Nanobody variants against a cyanobacterial restriction endonuclease domain-containing protein

The target is a restriction endonuclease domain-containing protein from Cyanobacteriota: MLLTATDAGQIALEFLMVDWNISEYDREWFTIFNSRLIGECWYIVELGVAGFPDRWFIQVYDTGACDPDYTFISPIRGSDGYVDLIDLPQLVAEVLVSERNSR

The starting nanobody, numbered sequentially rather than by an antibody scheme: EVQLVESGGGLVQPGRSLTLSCAASGFTVSKYWVGWYRQAPGKQRELVAAIFGSFTAYADSVKGRFTISRDNAKNSIYLQMNSLRPEDTALYYCAKAIDRSAGLFYPDAAVYWGQGTQVTVSS

Computed backbone of the complex, before any changes:
Amino acid sequence: MLLTATDAGQIALEFLMVDWNISEYDREWFTIFNSRLIGECWYIVELGVAGFPDRWFIQVYDTGACDPDYTFISPIRGSDGYVDLIDLPQLVAEVLVSERNSR
Amino acid sequence: EVQLVESGGGLVQPGRSLTLSCAASGFTVSKYWVGWYRQAPGKQRELVAAIFGSFTAYADSVKGRFTISRDNAKNSIYLQMNSLRPEDTALYYCAKAIDRSAGLFYPDAAVYWGQGTQVTVSS
């Protein structure tokens, strides 16, 4: 196998950053919480923003491919407002707003 | 139209260095898996190095000797090859994954290819 769990975590993070066009400065707000092998040829990676309950679950295959149809889960719904996001950088907050609203 | 143009190959002595360049057009290099493959006479094409965002990966045979890099302003990727060996002799191809979610780590990956640049390491 060419990829480790650590590699898969890094690839998933890069995929999410590219997908949302996140700047180098804002990337540090995102954290890899877990990366685990499922079966023999793919990983599931859990990403989030430290201090927030929102989570992305992204499949990463041993080919380097990421499933663009990832799962986003948050206990906070778009209808609950966004007061918790006030102190985040604008682009990070916008990502969370967009993902919460798609639920 | 996707185009990939490799350059920088040549004849060098063992232990020397070369830098390969790949000028890309028709897509933004920072948004895709891109990398370098090589094919030696009588062998299958193999992945040498790949880059996606800030993540880089290398074949075991070149780790510590080769470095892939990307210049987003020039929409180009590079392969710095140090401590070259005769077994590095091959035609080197720049490659782009077919789409944004596709990878490069398998032999029949759907990719766009350049025409290649020859590297020959001989004393």

All structures and effects on binding here are computed predictions, with nothing measured in the laboratory.

Trial 1. Problem: In the starting template, CDR1 Trp33 rests on target Ile11 and Gly64 and hydrogen-bonds to the latter's backbone, while CDR2 Phe55 covers target Asp7, Gln10 and Ile11. What follows from changing Trp33 to Gln and Phe55 to Ser? Solution: The pair is predicted to diminish binding. Gln33 keeps the hydrogen bond, but packing fades at both positions, the pose shifts, and binder Ser54 loses its bonds to target Glu14. Smaller polar groups probably cannot replace the broad aromatic surfaces.

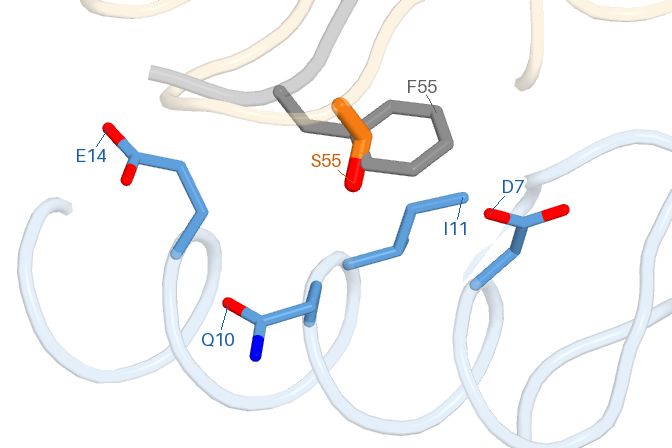
Phe55 to Ser, with the old side chain gray, the new one orange, and target Asp7, Gln10, Ile11 and Glu14 blue. Throughout, dashed lines are the polar contacts of just the one model drawn; the text goes by what most predictions agree on, which may be fewer bonds.

Trial 2. Problem: CDR3 Phe105 lies against target Leu3, Thr63 and Gly64, sharing a backbone hydrogen bond with Thr63. How does Phe105 to Ser fare alongside Trp33 to Thr, over target Ile11 and Gly64? Solution: Predicted binding is greatly diminished. No reliable pose emerges, plausibly because two large hydrophobic contacts disappear together.

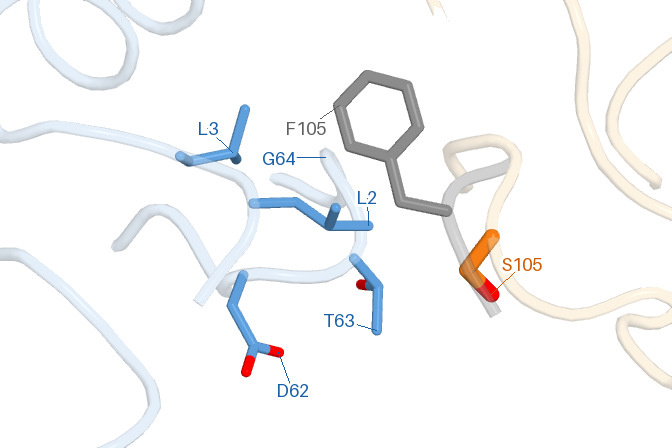
Phe105 to Ser, overlaid on the template's pose near target Leu3, Thr63 and Gly64.

Trial 3. Problem: Consider Phe105 to Leu at that same patch, with Asp108 to Glu, a CDR3 position lacking lasting target contact. What happens? Solution: These changes are predicted to boost binding, and both enter the template. Leu105 retains the backbone bond and packing with target Leu3 and Thr63, while Glu108 makes no stable contact. An aliphatic side chain apparently suffices at 105, though the contacts do not explain the gain.

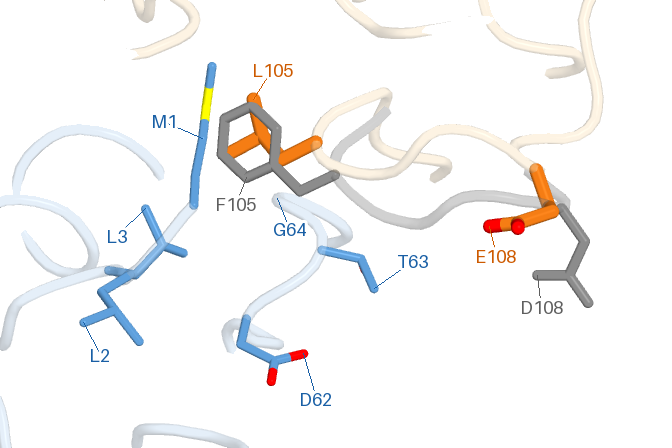
Phe105 to Leu and Asp108 to Glu, with target Leu3, Thr63 and Gly64.

Trial 4. Problem: CDR3 Gly103 grazes target Thr63, Gly64 and Ala65, and binder Trp33 also meets Gly64. What do Trp33 to Ser and Gly103 to Phe do? Solution: They are predicted to diminish binding sharply, leaving the pose uncertain. Serine may leave a gap while phenylalanine crowds the target loop.

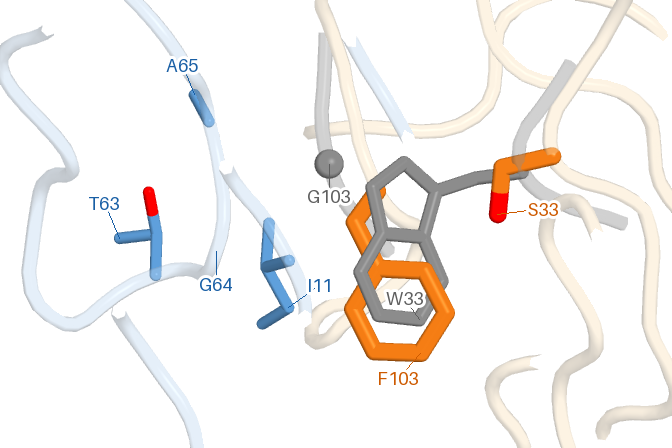
Gly103 to Phe and Trp33 to Ser, with target Ile11, Thr63, Gly64 and Ala65.

Trial 5. Problem: CDR3 Ser101 pairs its backbone with target Cys66 and rests on Pro68. What if Ser101 to Trp accompanies Trp33 to Asn, beside target Ile11? Solution: Binding is predicted to diminish greatly, and the binder cannot be placed reliably. Lost packing at 33, excess bulk at 101, or both could be responsible.

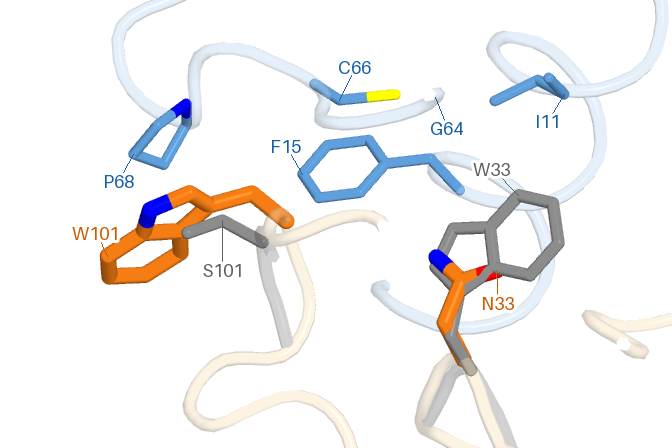
Ser101 to Trp and Trp33 to Asn, with target Ile11, Cys66 and Pro68.

Trial 6. Problem: In CDR2, Gly53 brushes target Glu14, which Ser54 hydrogen-bonds through both backbone and side chain. How do Gly53 to His and Ser54 to Asn fare? Solution: Predicted binding diminishes steeply, with no dependable pose. Larger residues may distort the turn that holds the carboxylate.

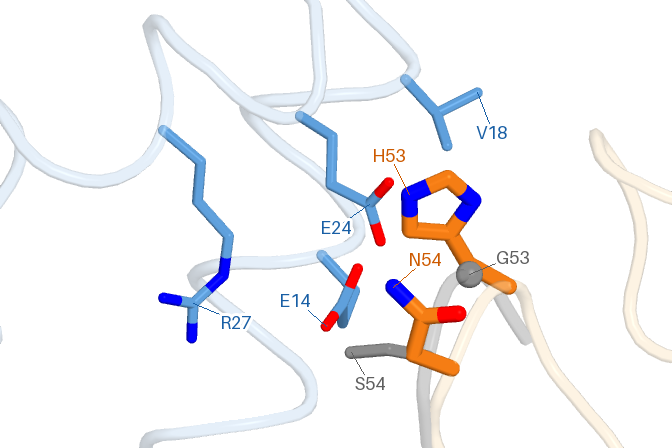
Ser54 to Asn and Gly53 to His, with target Glu14, Val18, Glu24 and Arg27.

Trial 7. Problem: Binder Gly103 skims the target loop around Gly64, and binder Leu105 contacts target Leu3 and Thr63. What comes of Gly103 to Tyr and Leu105 to Asn? Solution: The combination is predicted to diminish binding severely. Its pose is unresolved, but polar asparagine likely suits target Leu3 poorly, and tyrosine may not fit.

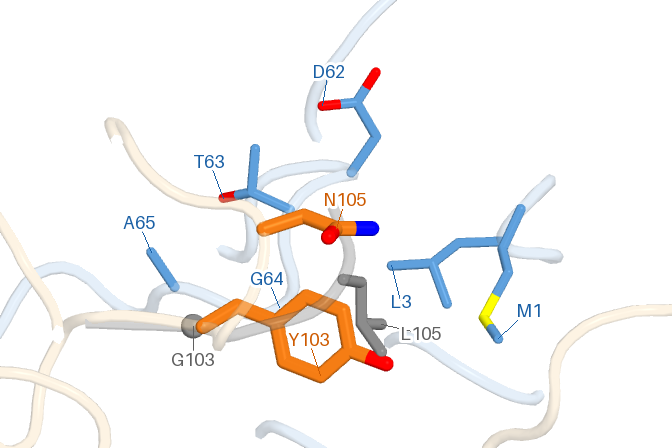
Leu105 to Asn and Gly103 to Tyr, overlaid on the template's pose near target Leu3, Thr63 and Ala65.

Trial 8. Problem: At those same contacts, what about Gly103 to Trp and Leu105 to Gln? Solution: Predicted binding is again greatly diminished, without a trustworthy pose. Glutamine is longer than asparagine but still polar, and replacing glycine may restrict the CDR3 backbone.

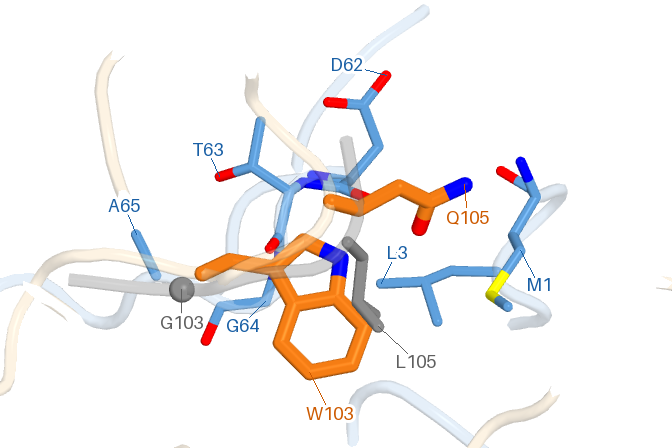
Leu105 to Gln and Gly103 to Trp, overlaid on the template's pose near target Leu3, Thr63 and Ala65.

Trial 9. Problem: CDR2 Ala57 just reaches target Met1. In CDR3, Ile98 has no persistent target contact, and Leu104 pairs backbones with target Thr63. What follows Ala57 to Tyr, Ile98 to Ala and Leu104 to Val? Solution: The trio is predicted to boost binding greatly and joins the template. Tyr57 lies against target Leu2 and Leu3, hydrogen-bonding to the Leu2 backbone. Val104 keeps the backbone pairing, and Ala98 stays unengaged. Binder Tyr106 gains target Leu2 and a hydrogen bond to Asp62, binder Ser101 gains target Phe15, and binder Leu47 leaves target Met1. Tyrosine's reach plausibly helps, although no change is tested alone.

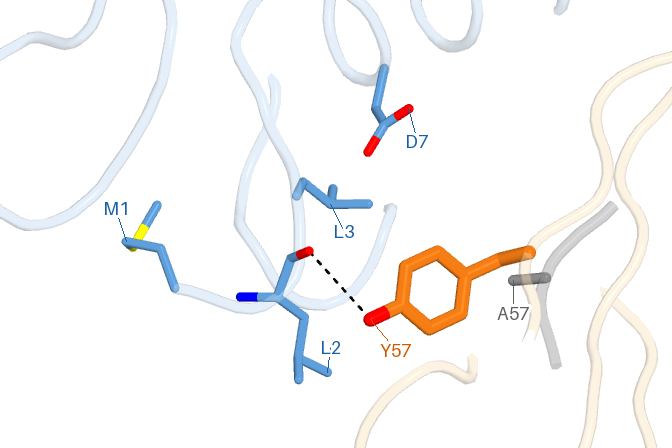
Ala57 to Tyr, with target Met1, Leu2, Leu3 and Asp7.

Trial 10. Problem: CDR1 Ser30 lightly touches target Val18, while CDR3 Val111 has no regular target partner. What do Ser30 to Tyr and Val111 to Ala do? Solution: A boost in binding is predicted, and both are carried forward. Tyr30 only grazes target Val18 and Asn21, and Ala111 gains no partner, so the contacts leave the improvement unexplained.

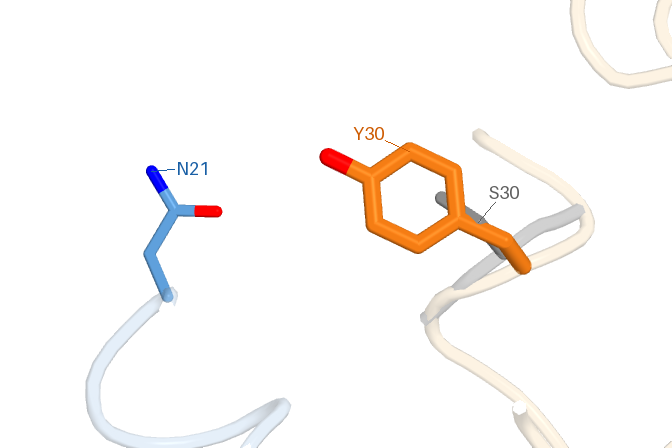
Ser30 to Tyr, with target Asn21.

Trial 11. Problem: CDR2 Phe52 leans on target Glu14 and Phe15. CDR3 Tyr106 contacts target Leu2, Asp62 and Thr63, hydrogen-bonding to Asp62. How do Phe52 to Arg and Tyr106 to Ile fare? Solution: They are predicted to diminish binding sharply, and no convincing pose forms. Arginine may replace the ring's packing poorly despite the nearby acid, and isoleucine's side chain cannot hydrogen-bond.

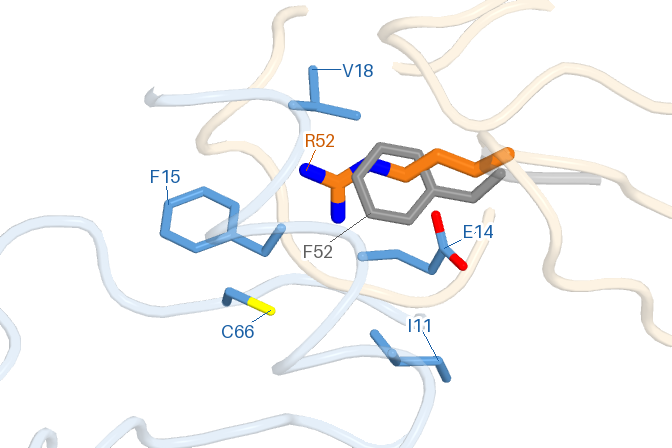
Phe52 to Arg, overlaid on the template's pose near target Ile11, Glu14 and Phe15.

Trial 12. Problem: Binder Tyr57 and Leu105 both meet target Leu3, and CDR3 Ala102 brushes target Ala65. What results from Tyr57 to Ile, Ala102 to Gly and Leu105 to Gly? Solution: Modelled binding diminishes greatly, with the pose in doubt. Packing around Leu3 is probably stripped away, and the glycines may loosen CDR3.

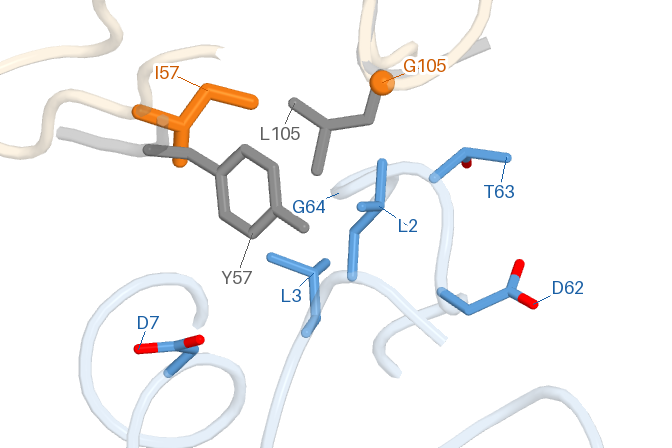
Leu105 to Gly and Tyr57 to Ile, with target Leu2, Leu3 and Thr63.

Trial 13. Problem: Binder Tyr30 skims target Val18 and Asn21, while binder Ser101 sits against target Phe15 and Pro68 and bonds to Cys66. What about Tyr30 to Pro and Ser101 to Asp? Solution: This pair is predicted to diminish binding strongly. Pro30 still grazes Val18, and Asp101 keeps serine's contacts. Placing a charge against nonpolar residues may be costly, as may proline's constraint on CDR1.

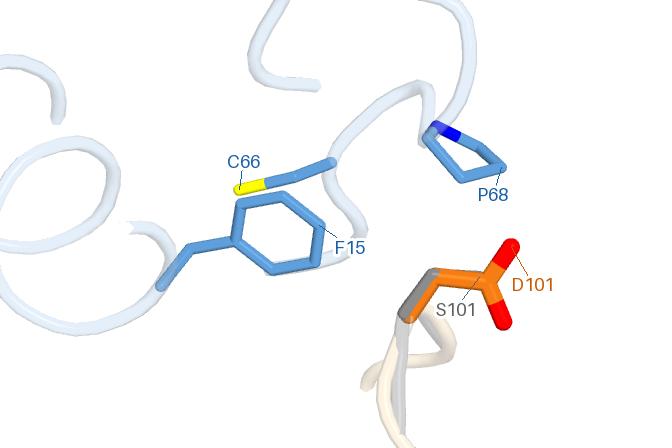
Ser101 to Asp, with target Phe15, Cys66 and Pro68.

Trial 14. Problem: What if Ser101 to Asp, at that same site, comes with Tyr106 to Phe, where tyrosine hydrogen-bonds to target Asp62? Solution: Predicted binding again diminishes greatly. Asp101 and Phe106 retain the packing, but the Asp62 bond disappears and binder Tyr57 stops packing against target Leu2, although binder Arg100 gains a salt bridge to target Asp19. Shared by both trials, Asp101 is the likeliest cause, though never isolated.

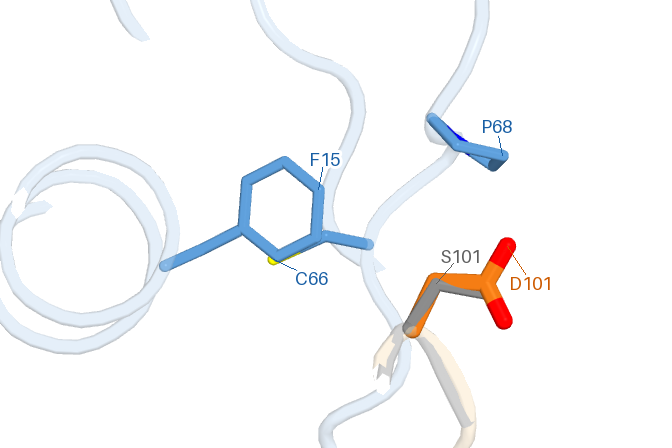
Ser101 to Asp beside target Phe15, Cys66 and Pro68.

Trial 15. Problem: Binder Ser54 holds target Glu14, while binder Ala102 and Gly103 lightly touch target Ala65. What follows Ser54 to His, Ala102 to Met and Gly103 to Glu? Solution: The changes are predicted to diminish binding severely, with no settled pose. Each enlarges a small residue, suggesting crowding or distorted loops.

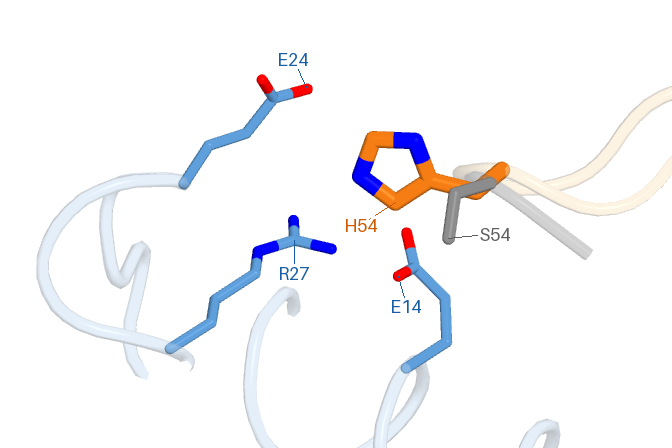
Ser54 to His, with target Glu14, Glu24 and Arg27.

Trial 16. Problem: In the current template, CDR3 Arg100 hydrogen-bonds to the backbone of target Val18, and Tyr106 to target Asp62. How do Arg100 to His and Tyr106 to Lys fare? Solution: Binding is predicted to stay about the same, so the template stands. His100 contacts target Phe15, Val18 and Asp19, hydrogen-bonding to the last. Lys106 keeps tyrosine's packing partners and forms a salt bridge with Asp62, while binder Leu105 gains target Gly64. Comparable polar interactions seem to have been exchanged.

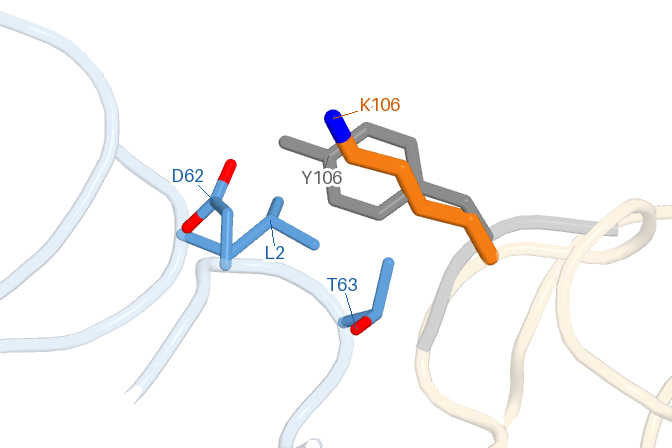
Tyr106 to Lys, with target Leu2, Asp62 and Thr63.

Trial 17. Problem: Binder Ser54 bonds to target Glu14, Tyr57 engages target Leu2 and Leu3, and Ala102 grazes target Ala65. What comes of Ser54 to Arg, Tyr57 to Trp and Ala102 to Trp? Solution: Expected binding is sharply diminished. Arg54 keeps the backbone bond to Glu14 and pairs with target Glu24, but approaches the target's like-charged Arg27. Both tryptophans make only glancing contact. Binder Arg100 gains a salt bridge to target Asp19, yet Ser101 leaves target Phe15, and Val104 and Leu105 lose their backbone bonds to target Thr63. These costs likely outweigh the new ion pairs.

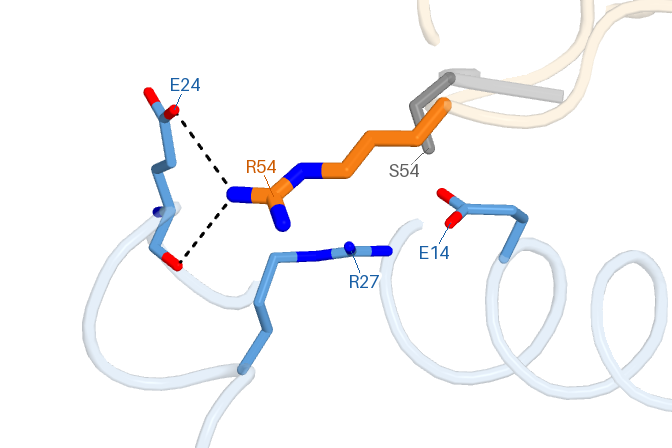
Ser54 to Arg, with target Glu14, Glu24 and Arg27.

Trial 18. Problem: Binder Trp33 spans target Ile11 and Gly64, and Tyr106 covers target Leu2, Asp62 and Thr63. What do Trp33 to Ile and Tyr106 to Thr do? Solution: Together they are predicted to diminish binding greatly. Ile33 meets only Gly64, without a hydrogen bond, and Thr106 scarcely reaches Thr63. Binder Phe52, Phe55 and Arg100 gain contacts while Tyr57 and Ser101 lose some, suggesting that rearrangement cannot compensate for the shorter side chains.

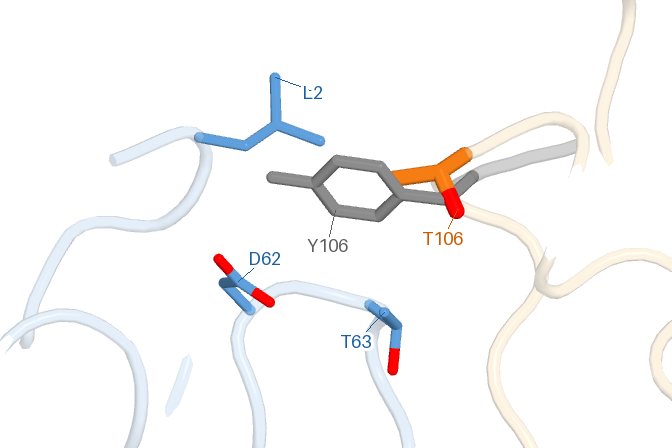
Tyr106 to Thr, with target Leu2, Asp62 and Thr63.

Trial 19. Problem: Binder Gly53 brushes target Glu14, and Ser54 bonds to it. What results from Gly53 to Arg and Ser54 to Arg? Solution: Predicted binding diminishes steeply, and the binder's placement is unreliable. Fit at this turn probably matters more than offering Glu14 an opposite charge.

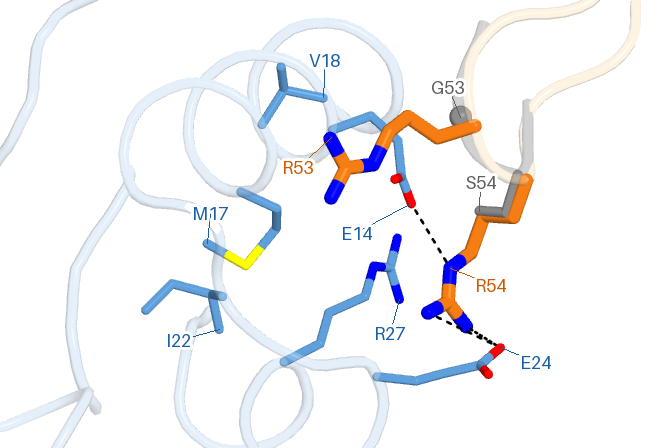
Ser54 to Arg and Gly53 to Arg, with target Glu14, Glu24 and Arg27.

The best design carries the changes from trials 3, 9 and 10, has a confidently modelled interface, and is predicted to bind far better than the start: EVQLVESGGGLVQPGRSLTLSCAASGFTVYKYWVGWYRQAPGKQRELVAAIFGSFTYYADSVKGRFTISRDNAKNSIYLQMNSLRPEDTALYYCAKAADRSAGVLYPEAAAYWGQGTQVTVSS

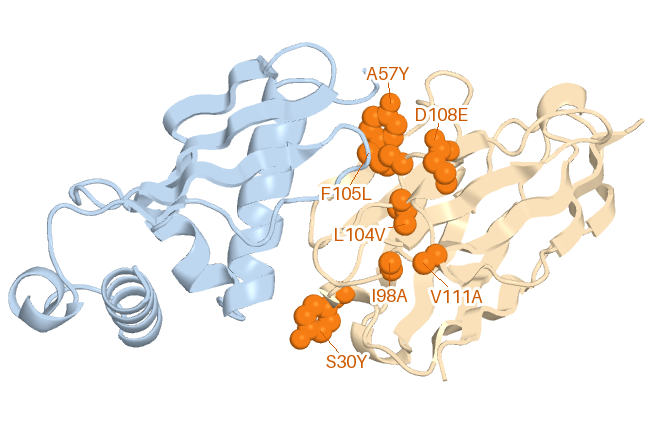
The final complex, with the target pale blue, the binder pale orange, and side chains differing from the start as orange spheres.

The predictions favor a binder with aromatic residues along the target's first helix: Trp33 on target Ile11 and the neighboring loop's Gly64, Phe52 on target Glu14 and Phe15, and Phe55 on target Asp7, Gln10 and Ile11. They also favor a small hydrogen-bonding Ser54 at target Glu14, and Tyr57 reaching target Leu2 and Leu3. In CDR3, positions 101, 104 and 105 supply backbone bonds to target Cys66 and Thr63. Position 105 suits a hydrophobic side chain such as leucine, and 106 a long one able to bond with target Asp62. Although the changes were only tested in combination, the predictions argue against shrinking binder Trp33, enlarging Gly53, Ser54 or Gly103, putting negative charge or bulk at 101, and placing a polar residue or glycine at 105.